Student: The target is TrbB, the type-F conjugative transfer system pilin assembly thiol-disulfide isomerase from Pasteurellaceae.

Target sequence: MKKYIVLFGLFFSQIVAASSTLDQIRQLEAHKNSNAPAKTGEINRQAQTKKVRNYIHLSNGKQMDISDWQIVHFMSSTCSYCRQFNPVLKNITDTIKMPVFTYSFDGIGDDDFPNAIPVNKAILDAFFAELPQATPTDFLVNVNTLETLPLSQGALSYESFLQRLDEVFVIIDNMRNEGILKR

Starting minibinder: SLEKKMDKEMEESGGPLVSKYTERYMKRATKKIEKLMEELGIKDEDKVLSILKMMFKLLMDIMNN

This is the structural model for those sequences.
């Protein structure tokens, strides 16, 4: 059993702040008052065959194709930190069009993630072999390679989560450039 | 070696604040990356070390808020 080997993590920060994903999301958030609710939680496989790729702009001056990356979100319906974080997570991921797969320890979702799936032993063994089973906990997962990176544990502010996403994707980009991580 | 340099970084930058998760994760990641560097002929140890230090900082932030 190599449960504690399954979890890989990445981190990097900073570079050029002039054209970061953070700035782009702030601009889009300013326009959110237009009543454009973006609900996710569903993967449309038919749309993905049309070569529509999803890009974000990173603080290192590069664009990152995030089409194969999704968030796995662990919550509980009675979790006070989830009530703080879930609106932040939903708003940011709707804006950048990143799918969120939500698991719930009590099997019950909330207004932001109403279709949460109950956790099971296999999922807990895969994601929480070495981490405390705390909520909210979020992971970044590549759906093609299954590479899994810890993203956050606990409630982050809107700006802190934007910065976290940028930092993690900058790490991924750097590892690809050095040949340490697959495409 | 990258393992020695990362062990030193974790002790100096984190000390007793380094969780077991962070320590085990970083030791496994560093060993895997060192092996990949040997297999792939990667010689830029400074860039790889910088990546590893950023991974460590991320895990410290996640585990200690």
């Amino acid at each position: 059993m190599k449960k504690y080997i399954v979890l890989f993590g990445l981190f990097f920060s900073q570079i050029v702040a002039a054209s970061s994903t953070l700035d782009q999301i702030r601009q889009l958030e300013a326009h959110k008052n237009s009543n454009a609710p973006a609900k996710t939680g569903e993967i449309n496989r038919q749309a993905q065959t049309k070569k529509v790729r999803n890009y974000i702009h990173l603080s290192n001056g590069k664009q990152m194709d995030i089409s194969d990356w999704q968030i796995v979100h662990f919550m509980s319906s009675t979790c006070s930190y989830c009530r703080q974080f879930n609106p932040v997570l939903k708003n940011i991921t709707d804006t950048i069009k990143m799918p969120v797969f939500t698991y719930s320890f009590d099997g019950i979702g909330d207004d932001d993630f109403p279709n949460a799936i109950p956790v099971n032993k296999a999922i807990l063994d895969a994601f929480f072999a070495e981490l405390p089973q705390a909520t909210p906990t979020d992971f970044l997962v590549n759906v093609n390679t299954l590479e899994t990176l810890p993203l956050s544990q606990g409630a982050l502010s809107y700006e802190s989560f934007l910065q976290r996403l940028d930092e993690v994707f900058v790490i991924i980009d750097n590892m690809r450039n050095e040949g340490i991580l697959k495409r | 070696s990258l393992e020695k340099k990362m062990d030193k970084e974790m002790e100096e930058s984190g000390g007793p604040l380094v969780s077991k998760y962070t320590e085990r994760y970083m030791k496994r990641a560093t060993k895997k990356i060192e092996k990949l560097m040997e297999e792939l002929g990667i010689k830029d140890e400074d860039k790889v070390l910088s990546i590893l230090k950023m991974m460590f900082k991320l895990l410290m932030d996640i585990m200690n808020n």

Tutor: Every structure and effect discussed here comes from computer prediction, not measurement.

Student: If we swap in M54→V for the first trial, does the binder hold onto the target any differently?

Tutor: Yes, it is predicted to lose much of its hold. The binder's M54, in helix 3, only grazes target I171, yet with valine the binder cannot be placed reliably. Valine's branching next to the backbone may suit this helix poorly.

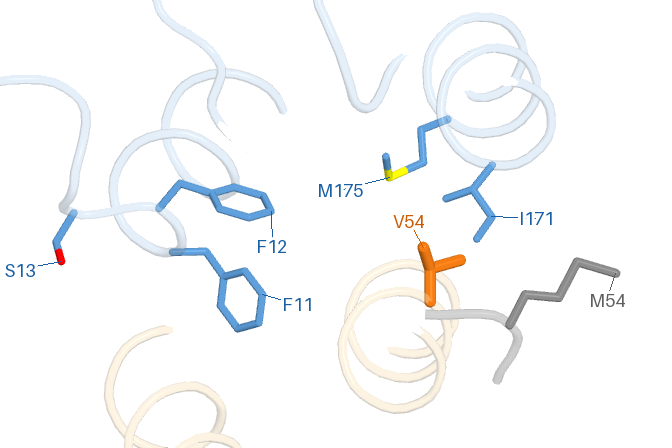
M54→V near target I171 and M175, with the old side chain gray, the new one orange and target residues blue. The close-ups each come from a single predicted structure, whose polar contacts are dashed; the discussion ignores those that don't recur across predictions.

Student: True or false: compared with the parent, our best design so far, K57→H changes binding very little.

Tutor: False; predicted binding deteriorates sharply. K57, in the binder's helix 3, has no lasting target contact, so the contacts don't explain why histidine leaves the binding mode uncertain.

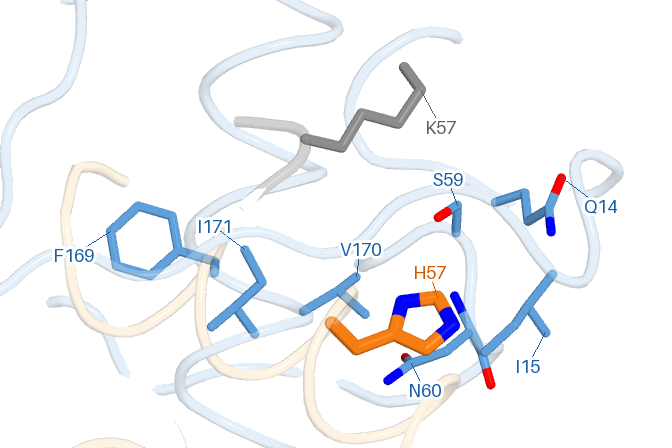
K57→H laid onto the parent's pose, with target F169, V170 and I171.

Student: Does K57→I make the binder stick better?

Tutor: No, it makes predicted binding far worse, with no dependable placement. Both replacements give up a flexible, charged, helix-friendly lysine, which might matter to the binder's own fold.

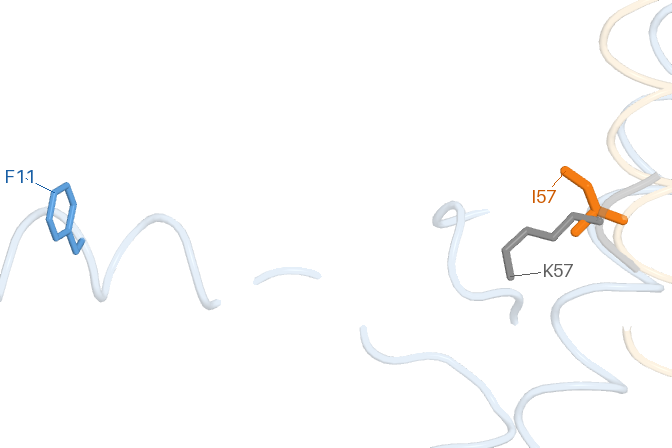
K57→I, shown with target F11.

Student: What's the binding outcome of M55→W?

Tutor: A large predicted reduction. M55 in helix 3 rests against target F11 and I171, whereas the tryptophan variant finds no clear fit. A rigid double ring may be too bulky for a space that accepts flexible methionine.

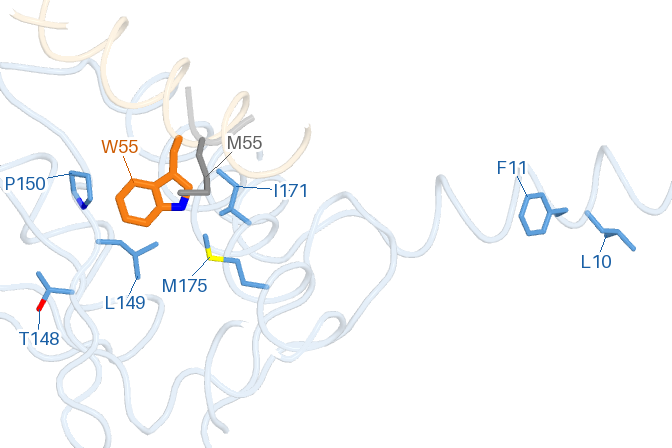
M55→W among target F11, P150, I171 and M175.

Student: With M63→E, does the binder hold on any differently?

Tutor: Yes, it is predicted to hold on better. M63 in helix 3 lies against target L131 and P132, which glutamate only brushes. The binder shifts, bringing its Y21 against target P132, A29 against F11 and I62 against Q153. The gain may come from this repositioning. The variant becomes the parent.

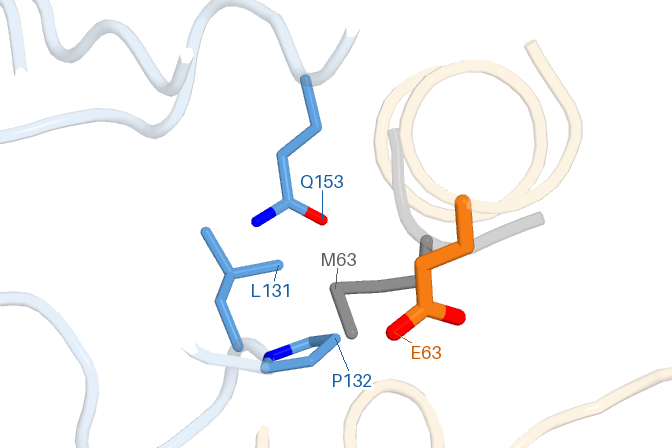
M63→E beside target L131, P132 and Q153.

Student: True or false: K32→V changes binding very little.

Tutor: False; computed binding falls steeply. In this parent, K32 in helix 2 touches target L10 and hydrogen-bonds to its backbone. Valine's side chain cannot make that bond and has less reach, which may be why no convincing complex emerges.

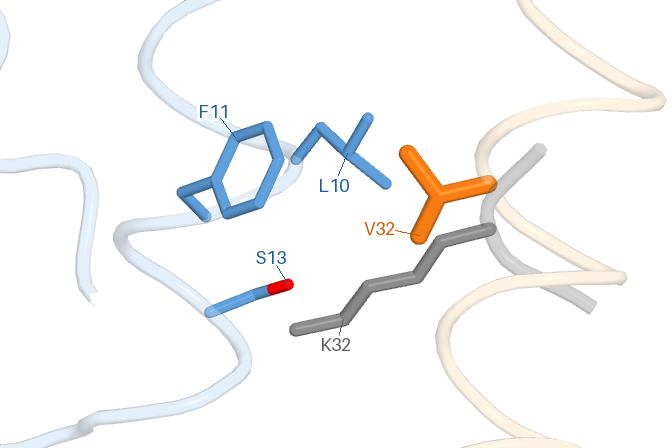
K32→V near target L10, F11 and S13.

Student: Does I62→M make it stick better?

Tutor: No, predicted binding gets worse. I62 in helix 3 sits along the target strand from P150 to Q153. Methionine keeps those contacts and adds L131, but the binder's Y25 and A29 lose target F11, and its K32 stops resting on L10. The longer side chain seems to fit locally at helix 2's expense.

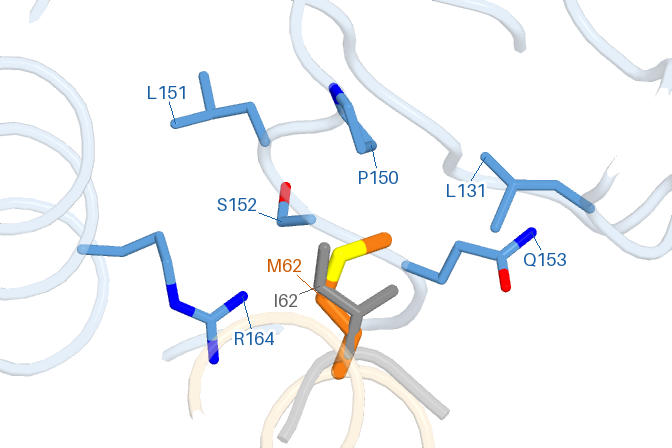
I62→M with target L131 and P150 through Q153.

Student: What's the outcome of I62→T?

Tutor: A large drop in predicted binding. Isoleucine's contacts along the strand give way to an uncertain placement. Threonine is similarly branched but smaller and polar, so together with methionine it suggests that both shape and hydrophobicity count here.

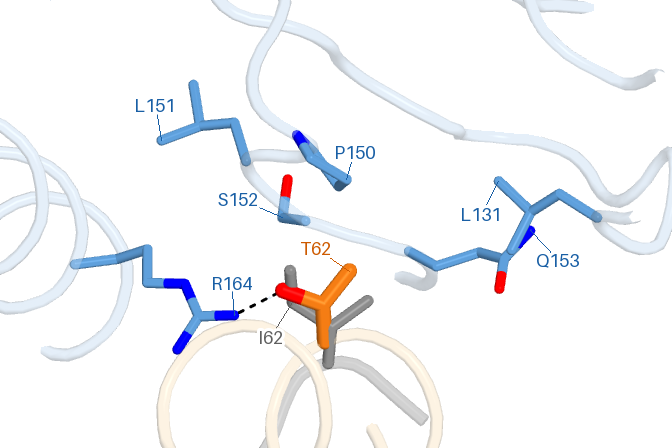
I62→T with target P150, L151, S152 and Q153.

Student: If we swap in I51→Q, does the hold change?

Tutor: Yes, the modelled hold is far weaker. I51 in helix 3 nestles against N174, M175 and E178 on a target helix. With glutamine the binder has no settled position, perhaps because a polar amide is costly to bury.

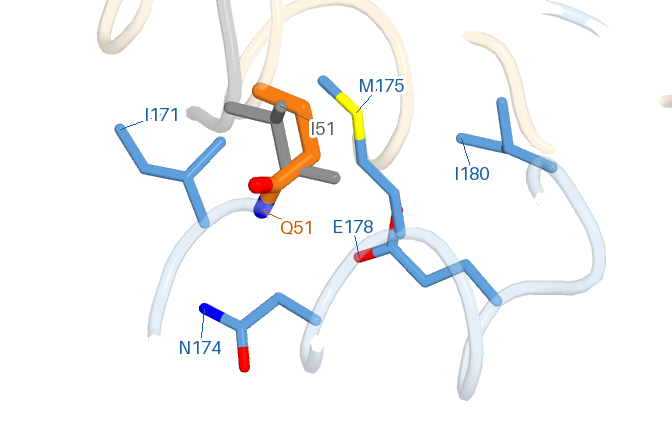
I51→Q facing target N174, M175 and E178.

Student: True or false: I51→V changes binding very little.

Tutor: False; predicted binding deteriorates greatly. Valine is just one carbon smaller, yet the fit against that target helix is no longer reliable. Being nonpolar is apparently not enough without isoleucine's reach.

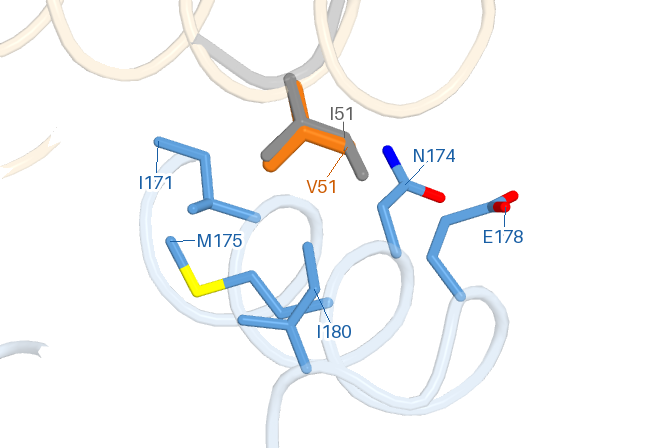
I51→V facing target N174, M175 and E178.

Student: Does N65→F help the binder stick?

Tutor: No, it is expected to bind far worse. N65, the binder's last residue, hydrogen-bonds to the backbone of target Q153. Phenylalanine's ring has no equivalent polar group, which may explain why the variant lacks a well-defined position.

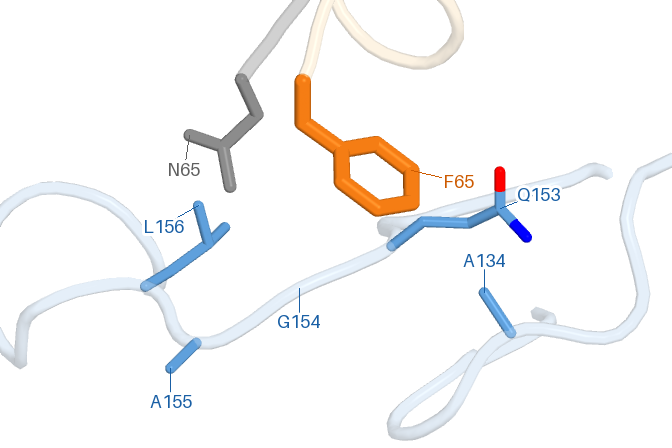
N65→F near target Q153, G154 and A155.

Student: What's the binding outcome of L40→R?

Tutor: A large predicted improvement. L40 in helix 2 hardly reaches target G179, while arginine hydrogen-bonds to the backbone of both G179 and I180. The binder shifts, so its I42 meets G179, while Y25 leaves target F11 and L36 leaves I180. Arginine's long side chain and hydrogen-bond donors plausibly anchor this target loop. L40→R joins M63→E in the parent.

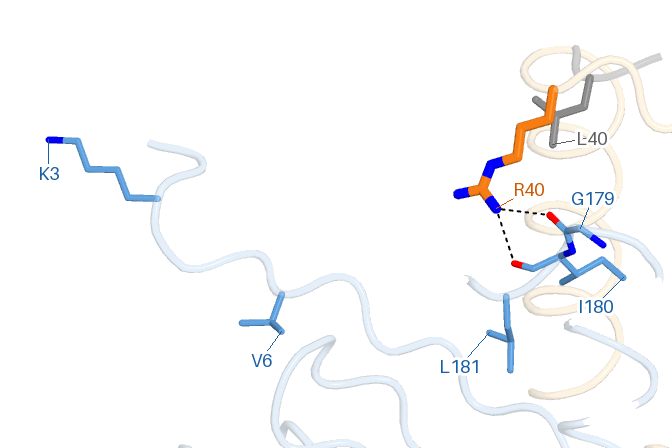
L40→R beside target G179, I180 and L181.

Student: With L58→V, does the binder hold on any differently?

Tutor: Not really; the predicted hold is about the same. L58 in helix 3 contacts target V168 and I171, and valine keeps only V168. A shift brings the binder's M55 onto target I171 and L59 onto P150, possibly compensating. The parent keeps leucine.

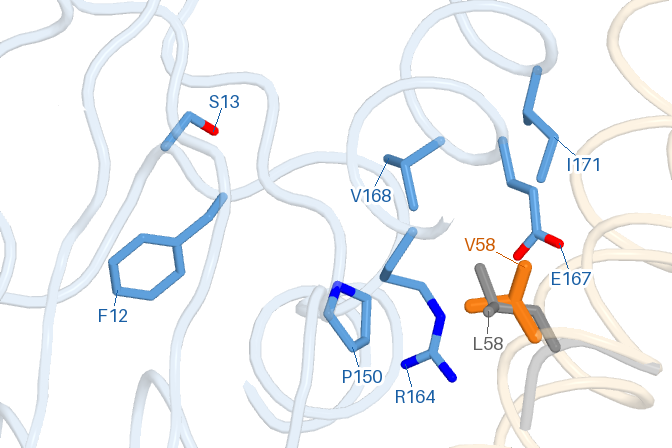
L58→V with target R164, V168 and I171.

Student: True or false: I42→R changes binding very little.

Tutor: False; computed binding is far worse. I42, in the binder's loop between helices 2 and 3, leans on target G179, but arginine finds no steady partner. The binder moves, and R40 loses its bond to target I180. That probably outweighs any relief from separating the binder's D44 from the similarly charged target E178.

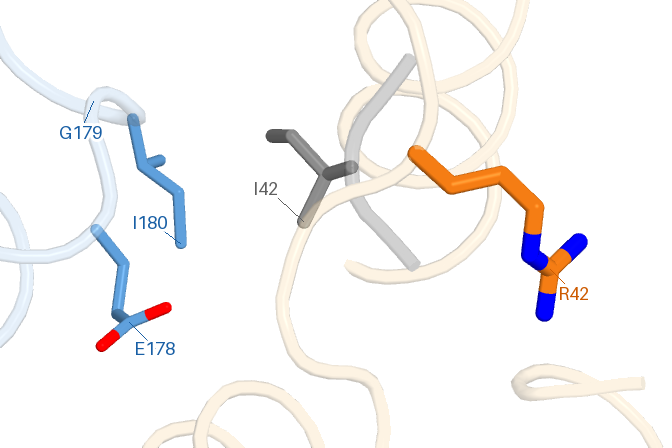
I42→R near target E178, G179 and I180.

Student: Does A29→L make the binder stick better?

Tutor: Yes, it improves predicted binding. A29 in helix 2 only skims target F11, whereas leucine settles against F8. The binder also shifts, bringing M55 against target I171. A larger nonpolar side chain likely suits this greasy stretch of the target. A29→L is carried forward.

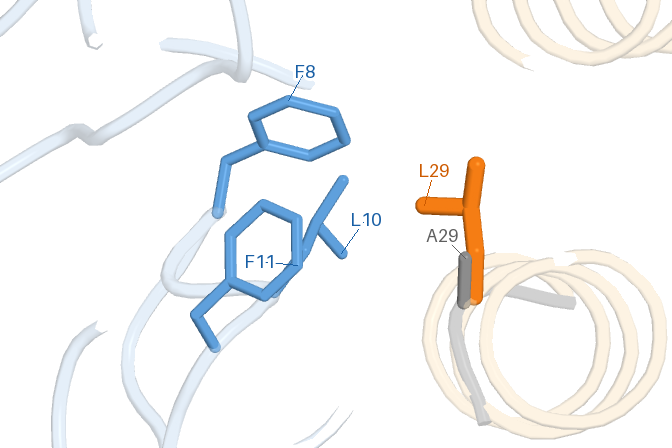
A29→L with target F8, L10 and F11.

Student: What's the outcome of K32→T?

Tutor: No meaningful shift in predicted binding, so lysine stays. K32 now rests against target V6, and threonine makes no lasting contact. Valine was costly in an earlier parent, where K32 bonded to target L10, so this position's importance may depend on how the binder sits.

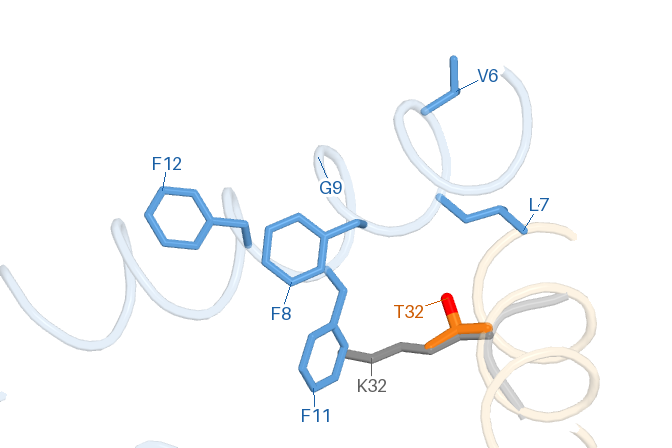
K32→T near target V6, L7 and F8.

Student: If we swap in L36→M, does the hold change?

Tutor: Not really; it is predicted to be much as before. L36 in helix 2 touches target L7, and methionine touches I180 instead, apparently an even trade of nonpolar contacts. The parent is unchanged.

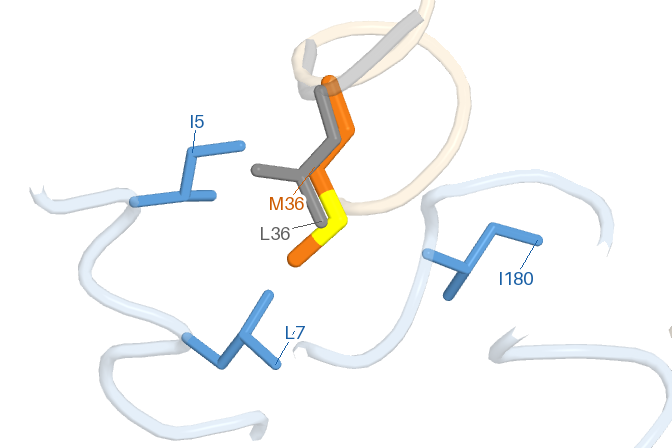
L36→M with target I5, L7 and I180.

Student: Which design comes out best overall?

Tutor: The one carrying A29→L + L40→R + M63→E. It is predicted to bind far better than the start, with a confidently modelled interface.

Final sequence: SLEKKMDKEMEESGGPLVSKYTERYMKRLTKKIEKLMEERGIKDEDKVLSILKMMFKLLMDIENN

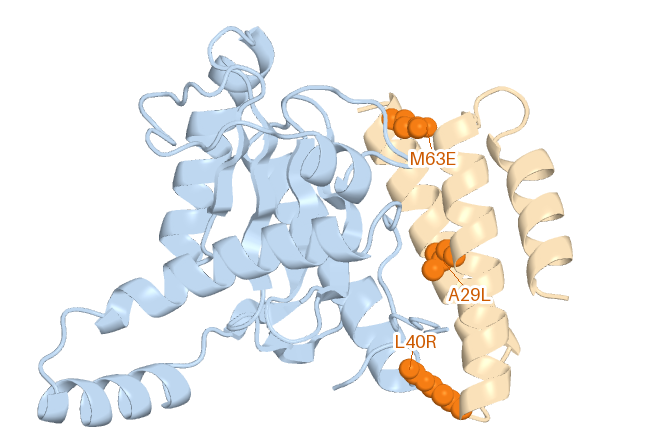
The whole final complex, with the target pale blue, the binder pale orange and the side chains from A29→L + L40→R + M63→E as orange spheres.

Student: So what does this target want from a binder?

Tutor: The predictions favor a well-fitted nonpolar face with polar anchors. On the binder's helix 3, that means isoleucine at 51 against target N174, M175 and E178, methionines at 54 and 55 against I171, and isoleucine at 62 along P150 to Q153. Glutamate is preferred over methionine at 63, probably indirectly.

On helix 2, they favor leucine at 29 against target F8 and arginine at 40 bonding to the backbone of G179 and I180, with the binder's loop residue I42 alongside. The binder's Y21, R24, Y25 and R28 gather around target E130, with R28 forming a salt bridge, though no trial tests them.

Binder positions 36 and 58 tolerate the modest nonpolar changes tried, and 32 accepts threonine in the final design. The predictions argue against smaller or polar residues at 51, methionine or threonine at 62, valine at 54, tryptophan at 55 and arginine at 42. They also favor keeping K57 and N65, even though K57 makes no steady contact with the target.